# Interface swaps in a minibinder designed against RimM

A lone tryptophan, flanked by phenylalanine and proline in an acidic loop, marked the binding site on ribosome maturation factor RimM from Actinomycetota. Every structure and binding outcome described here was predicted by computation, and none was measured.

Target: MNSSTDRGRVTVGRIGRPHGLRGEVTVLPDSDDPDRFAAGSTMLTDRGRTLVVAATSRYRDRGLIVRFEGVGDRDQAEALRGSILTVGADDRRLLDEGEFWPDDLVGLTAVSPEGRVLGVVTAVELGVGQHRIVVATPDGEDVLVPFVDDLVGDPEDGRIEIHRPAGLFDH

Starting binder: QKPKKYKGPPDPFEELSKEEQIKRLEKIMRGLNYLYEEVMEELEEASPDDEEEIEKLRKQLENIEARFERAARQLEEVKRQ

Predicted starting complex, target first:
Amino acid sequence: MNSSTDRGRVTVGRIGRPHGLRGEVTVLPDSDDPDRFAAGSTMLTDRGRTLVVAATSRYRDRGLIVRFEGVGDRDQAEALRGSILTVGADDRRLLDEGEFWPDDLVGLTAVSPEGRVLGVVTAVELGVGQHRIVVATPDGEDVLVPFVDDLVGDPEDGRIEIHRPAGLFDH
Amino acid sequence: QKPKKYKGPPDPFEELSKEEQIKRLEKIMRGLNYLYEEVMEELEEASPDDEEEIEKLRKQLENIEARFERAARQLEEVKRQ
């Protein structure tokens, strides 16, 4: 069996037993993306079946109750039992406009408004009250920049502008 | 106006899958390689008489290279898991 990474696929959960009589199943998630199992999400099973989430609700501490489109009774739900759910590695690119994964920011060149290279983004960290990007500078320092519209632009052409680098990058 | 949003909280590196760790390290290394080339170009364009600027740029190249090497070692370690 090829790993999901060799085909660009990532495991996100496992289907458990049928729940009720209307085709719902339990799912144990293996993903920290809160939108992974939102209605409309598409995933592929390890058995080659494409599934679309119709509805999701919480189940016990760590589980979900999921109804998939086209799965309408208990016999159909039982046929899914034990399936491993995967998504494409690039599925993270299906973001709402203006949303970013941390992984989309790492590796970008940080630049000043004048185009001067400030460093490279190496991480996104939770700061006090807000997320921050970590910029590794040529001088060997890590500069933490609050990830807010006033200070940081949108990624473009492998770069990200730091709008007001004075006070953050050698002033 | 464009509000900045994330899909969920940032993941600690250690909690990423092996393949996600590899991709993140490769992205960091590509960014560092680009940064190295930018500083190298600055060094090539610096006035030969500006000894302070030349020494600063050389130190920057050393710092970038050291960080690149650390990421490369970490990448090899992850691949061996």

The 81-residue binder laid its N-terminal loop beside that tryptophan, Trp101, while its two helices covered neighbouring strands and the loop around Pro138. Each variant was compared with the working design, the best up to that point. Below, residues numbered above 81 belong to the target, and lower numbers belong to the binder unless marked otherwise.

## 1. Positions 6, 60 and 67

With Y6F, Q60M and R67Q, predicted affinity was far lower, and the starting design was kept. The binder shifted, and Phe6 in its loop exchanged contact with Phe100 for Pro102, Leu105 and Phe147. In helix 2, Met60 could not keep glutamine's hydrogen bond to Asp139, and neutral Gln67 gave up the salt bridge to Asp142. The lost polar contacts may have outweighed the new packing.

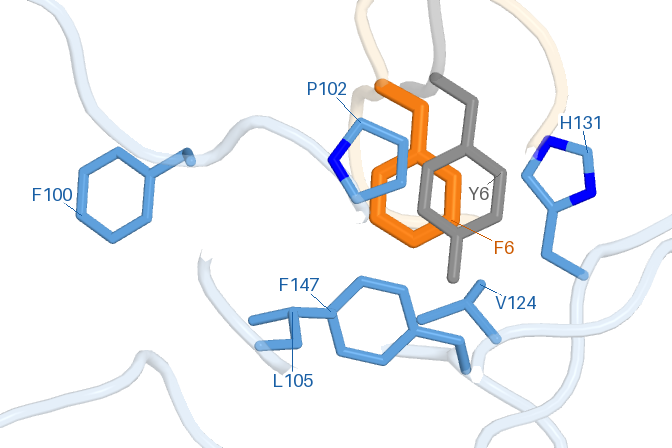
Y6F near target Phe100, Pro102 and Phe147, with the old binder laid onto the new pose (old side chain gray, new orange, target residues blue). These views use one predicted model apiece and draw its polar contacts as dashes; only those that persist from model to model count as bonds in the text.

## 2. Positions 5, 6 and 35

K5F, Y6K and L35Q produced a large predicted loss. Phe5 took over the hydrophobic patch at Val124 and His131 from Tyr6, while Lys6 inherited the backbone hydrogen bond to Phe100. The loop thus appeared to slip by one residue, which could explain why Lys4 no longer rested on Val148 and Val152. Gln35 also put a polar group against Pro138.

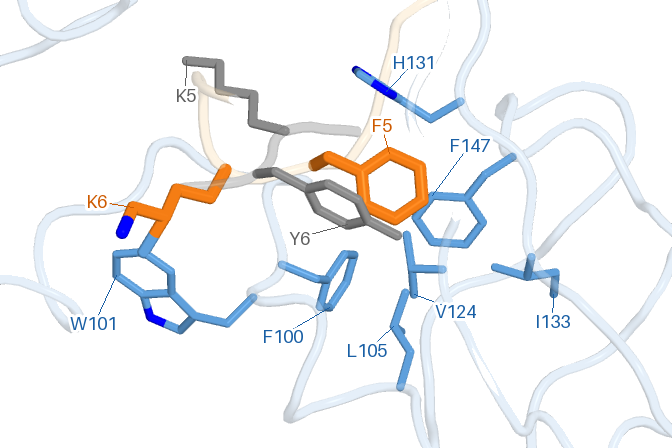
K5F and Y6K near target Phe100, Trp101, Val124 and His131, with the old binder laid onto the new pose.

## 3. Positions 10, 24 and 67

The variant carrying P10S, R24Q and R67K scored below the working design, and its pose moved. Pro10 had lain against Val124, Glu125 and His131, whereas the smaller, more flexible serine met only Leu126. Gln24 in helix 1 lost the salt bridge to Asp103. Lys67 preserved the one to Asp142, making it a less likely cause.

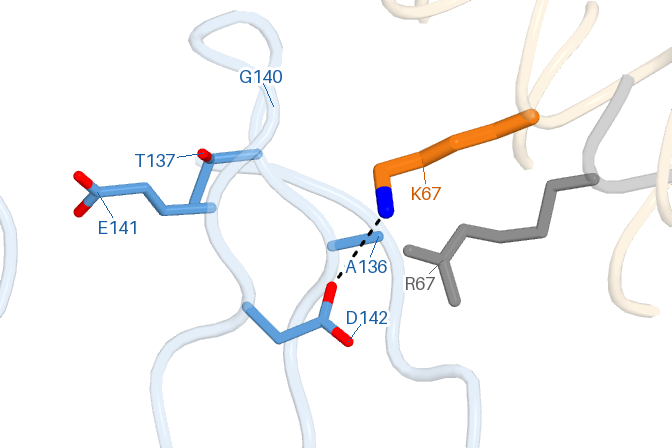
R67K beside target Ala136, Gly140 and Asp142.

## 4. Positions 7, 27 and 67

The modelled interface deteriorated sharply with K7A, K27A and R67E. Ala7 kept its backbone bond to Phe100 but lost salt bridges to target Asp35 and Glu99. Ala27 could not hydrogen-bond to the Asp103 backbone as lysine had, and Glu67 made no lasting contact, plausibly because Asp142 repelled it. All three swaps made the binder more negative against an acidic surface.

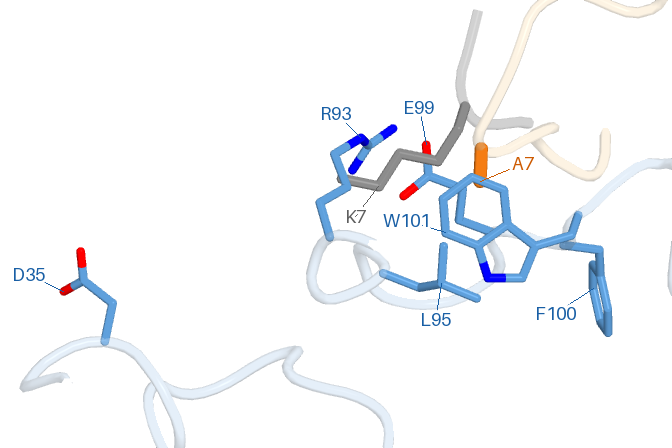
K7A beside target Asp35, Glu99, Phe100 and Trp101.

## 5. Positions 5, 38 and 64

K5I, E38K and I64L left predicted affinity about level, and the working design stood. Ile5 only grazed the Gly98–Phe100 stretch, where Lys5 had formed backbone hydrogen bonds, and Lys38 drew back from Val117. Leu64, as hydrophobic as isoleucine, still covered Pro138. The contacts did not explain why the looser fit cost so little.

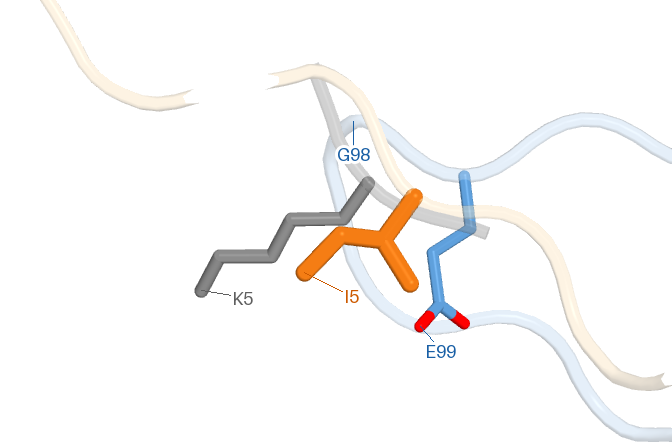
K5I beside target Gly98 and Glu99.

## 6. Positions 11, 24 and 64

A large predicted loss followed D11E, R24Y and I64Q. Position 11 stayed clear of the target. Tyr24 traded the Asp103 salt bridge for a hydrogen bond to the Thr122 backbone, and Gln64 set a polar amide on the nonpolar ring of Pro138. That mismatch or tyrosine's bulk may have been responsible, despite new bonds from Arg67 to the Gly140 and Glu141 backbone.

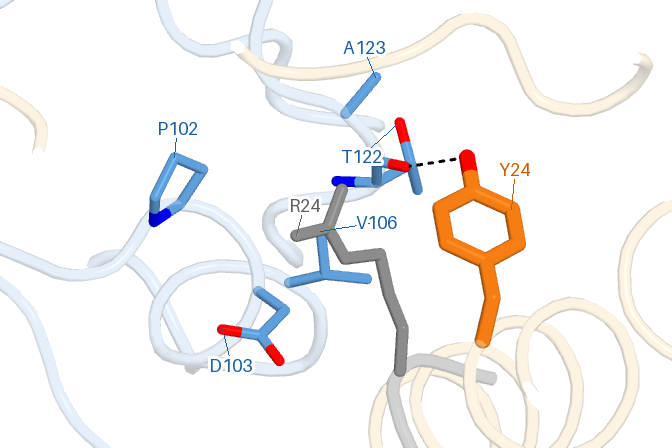
R24Y beside target Asp103, Val106 and Thr122.

## 7. Positions 4, 24 and 63

Together, K4F, R24D and N63Y scored far below the working design. The binder could not be placed reliably, so only the old contacts offered clues. Phenylalanine could not reproduce the salt bridges from Lys4 to Asp149 and Asp154, and Asp24 would have faced the like charge of Asp103. Tyrosine was probably too large to mimic the bonds from Asn63 to the Pro138 and Asp139 backbone.

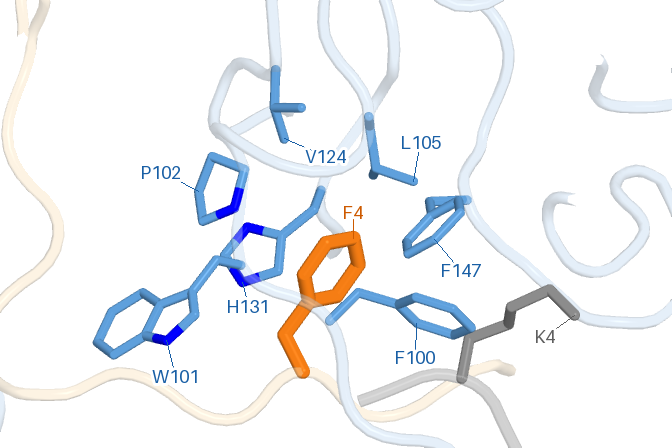
K4F with target Phe100, Val124, His131 and Phe147, the variant laid onto the earlier design's pose.

## 8. Positions 3, 19 and 24

Predicted affinity was lower with P3H, E19I and R24K. His3 brushed Gly98 and Val148, and position 19 stayed off the interface. Lys24 retained the positive charge and the contact with Val106, yet formed no salt bridge to Asp103. Charge alone evidently did not reproduce arginine's geometry, although this swap could not be singled out as the cause.

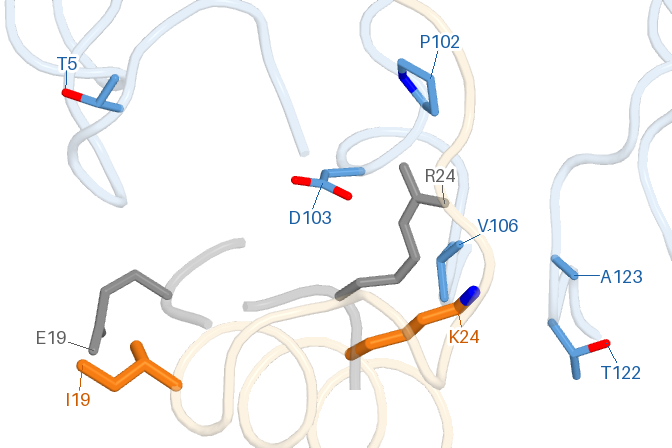
R24K and E19I, shown with target Asp103, Val106 and Thr122.

## 9. Positions 7, 9 and 24

K7R, P9V and R24H made no appreciable difference to the prediction and were not adopted. Arg7 lost lysine's salt bridges and approached the like-charged Arg93, but held on to Phe100 and Trp101. Val9 gave up a faint contact with His131. His24 bonded to the Thr122 backbone in place of Asp103, suggesting that this salt bridge was replaceable.

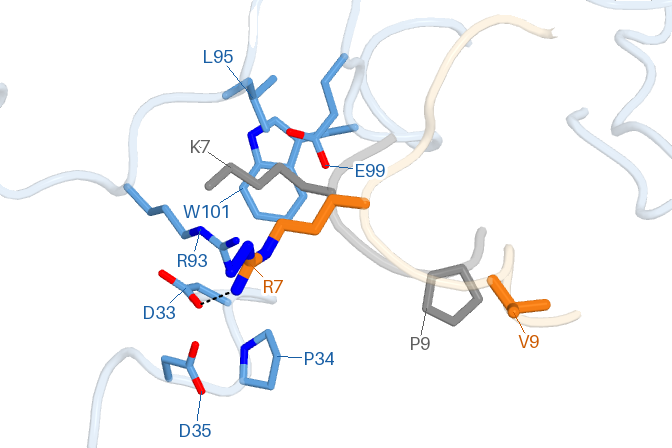
K7R and P9V, shown with target Asp35, Arg93, Glu99 and Trp101.

## 10. Positions 6, 38 and 60

Under Y6F, E38Y and Q60I, the modelled interface deteriorated greatly. Phe6 again made broader hydrophobic contact, and Tyr38 stayed on Val117. Ile60 lost the Asp139 hydrogen bond, while Val39 and Asn63 loosened their hold on the Pro138 loop. As in variant 1, Y6F came with a nonpolar residue at position 60, so their effects could not be separated.

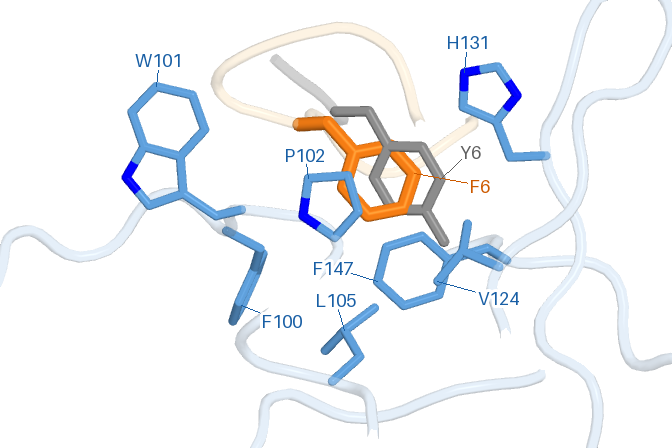
Y6F near target Phe100, Pro102, Leu105 and Phe147, with the old binder laid onto the new pose.

## 11. Positions 3, 7 and 34

P3A, K7A and Y34V gave a predicted gain, and this variant became the working design. Ala7 shed lysine's salt bridges but kept Phe100 and Trp101, adding contact with Leu95 and a hydrogen bond from its backbone to Arg93. Ala3 lightly met Phe147 and Val148. Val34 largely withdrew from Thr109, perhaps making room for the new salt bridge between Glu38 and Arg159. Since K7A also appeared in variant 4, its companions there probably drove that loss.

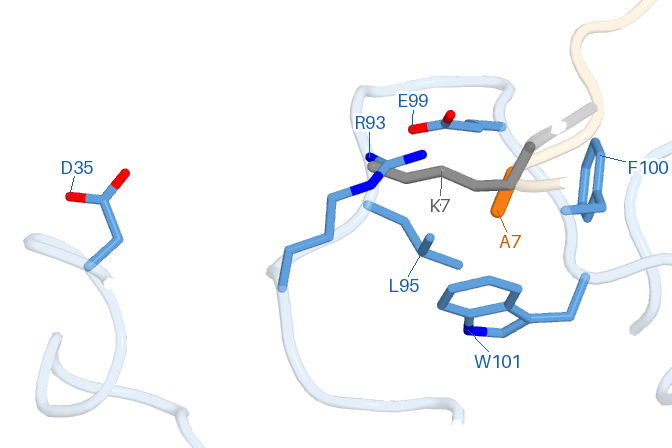
K7A beside target Arg93, Leu95, Phe100 and Trp101.

## 12. Positions 5, 11 and 23

The modelled interface improved with K5R, D11K and K23R, and all three were carried forward. Arg5 kept the backbone bond to Phe100 and, though it lost the one to Gly98, reached Asp96 with a salt bridge and the Glu97 backbone with a hydrogen bond. Pro10 gained contact with Pro102. Lys11 and Arg23 had no stable partners, although the charge reversal at 11 may have suited the acidic target.

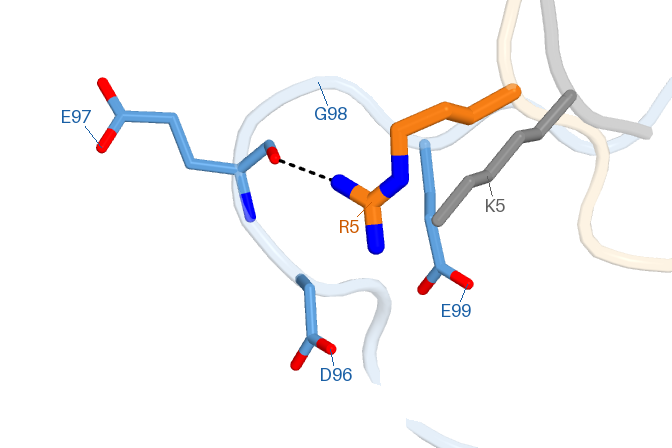
K5R beside target Asp96, Glu97, Gly98 and Glu99.

## 13. Positions 2, 3 and 20

The variant with K2N, A3N and E20Q scored about level with the working design, which was retained. Asn2 rested on Asp149 without the earlier backbone bond, and Asn3 and Gln20 made only glancing contacts, the latter with target Asp30. Lys4 and Arg5 lost hydrogen bonds to the Phe147 and Glu97 backbone, suggesting some tolerance near the binder's N-terminus.

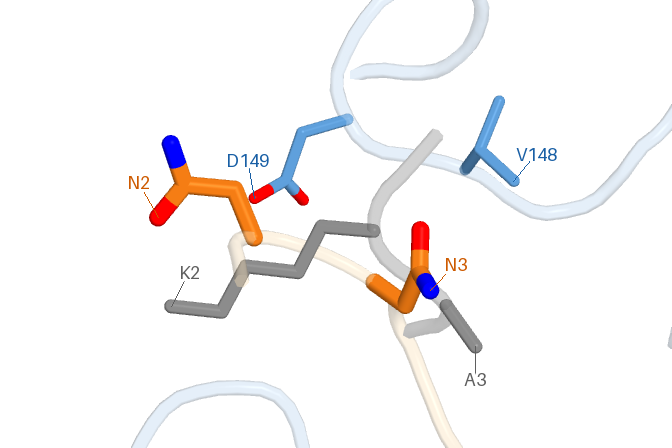
K2N and A3N beside target Val148 and Asp149, with the old binder laid onto the new pose.

## 14. Positions 10, 28 and 32

P10G, I28L and L32M resulted in a predicted loss. In helix 1, Leu28 and Met32 preserved the contacts with Val106, Thr122 and Val120. Gly10, lacking proline's ring, left Pro102, Val124 and His131 and merely skimmed Leu126. Together with variant 3, this suggested that the ring supplied useful packing and stiffness, though neither variant isolated it.

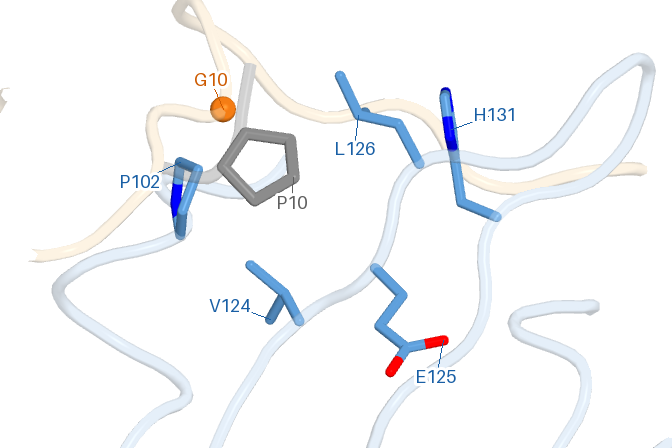
P10G beside target Pro102, Val124, Leu126 and His131.

## 15. Positions 8, 24 and 32

Predicted affinity held steady with G8E, R24Q and L32F, which were not retained. Glu8 lay against Trp101 and Pro102, and the larger Phe32 spread from Val120 to Thr122 and Ala136. Gln24 replaced the Asp103 salt bridge with a hydrogen bond. The added packing may have been offset as Lys27 lost a salt bridge to Asp104 and Arg67 left Ala136.

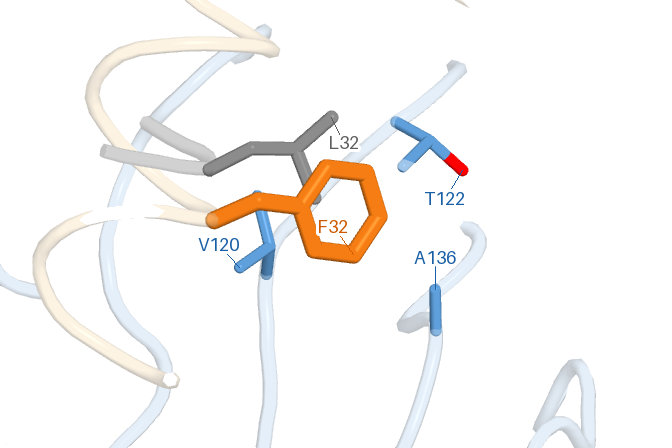
L32F beside target Val120, Thr122 and Ala136.

## 16. Positions 24, 38 and 67

R24Q, E38S and R67M brought neither a predicted gain nor a loss, so the working design remained. Gln24 again hydrogen-bonded to Asp103, while Ser38 and Met67 gave up the salt bridges to Arg159 and Asp142. Tyr6 gained contacts with Leu105 and Glu125, possibly compensating. The result argued against blaming variants 1 and 4 on the missing Asp142 bridge alone.

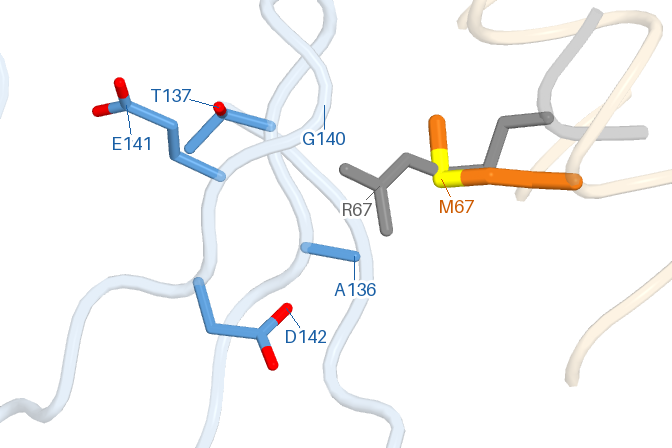
R67M beside target Ala136, Thr137 and Asp142.

## 17. Positions 23, 35 and 38

With R23S, L35I and E38R, the modelled interface was rated much as before, and the swaps were set aside. Position 23 stayed out of contact. Ile35 remained on Gly119 but exchanged Pro138 for Val117. Arg38 kept Val117 and lost the Arg159 salt bridge, which again appeared dispensable.

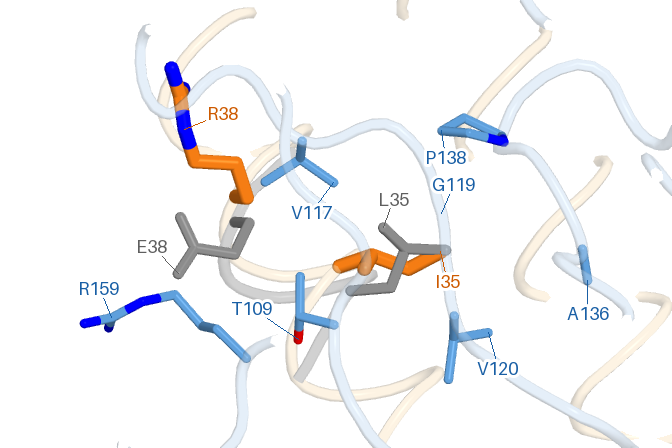
L35I and E38R beside target Val117, Gly119, Pro138 and Arg159.

## What the predictions favored

The best design was variant 12, which carried P3A, K5R, K7A, D11K, K23R and Y34V. It scored far above the start and had a confidently predicted interface.

Final binder: QKAKRYAGPPKPFEELSKEEQIRRLEKIMRGLNVLYEEVMEELEEASPDDEEEIEKLRKQLENIEARFERAARQLEEVKRQ

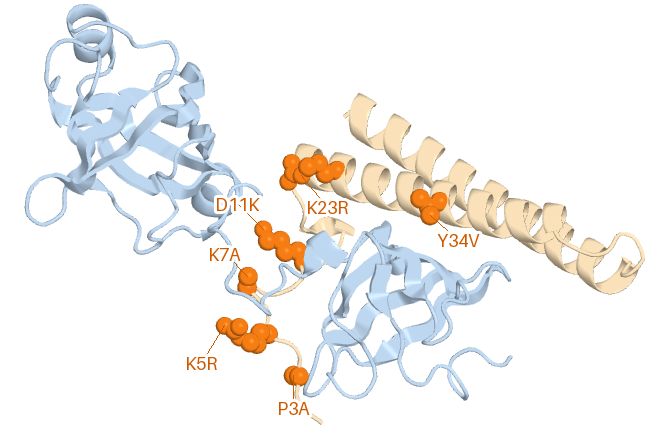
The final complex, with the target pale blue, the binder pale orange and side chains that differ from the start as orange spheres.

Because swaps always came in groups, these preferences remain inferences. In the binder's loop, the predictions favored Lys4 against Asp149 and Asp154, arginine at 5 reaching Asp96, and backbone pairing with Phe100, for which alanine sufficed at 7. They also favored keeping Tyr6 and the rigid Pro10 on the hydrophobic patch around Pro102 and His131.

On the helices, they favored Lys27 beside Asp103 and Asp104, and nonpolar side chains at 28, 32, 35, 39 and 64 over Val106, Val120 and Pro138. The amides of Gln60 and Asn63 suited hydrogen bonding to the Pro138–Asp139 loop. Arginine fitted at 24 and 67, but those salt bridges, like that of Glu38, could be lost at little predicted cost.

The changes to avoid were those found in variants with lower predicted affinity: acids at 24 or 67 facing target aspartates, aromatics at 4, 5 or 63, glutamine at 35 or 64, nonpolar residues at 60, and replacement of Tyr6, Pro10 or Lys27.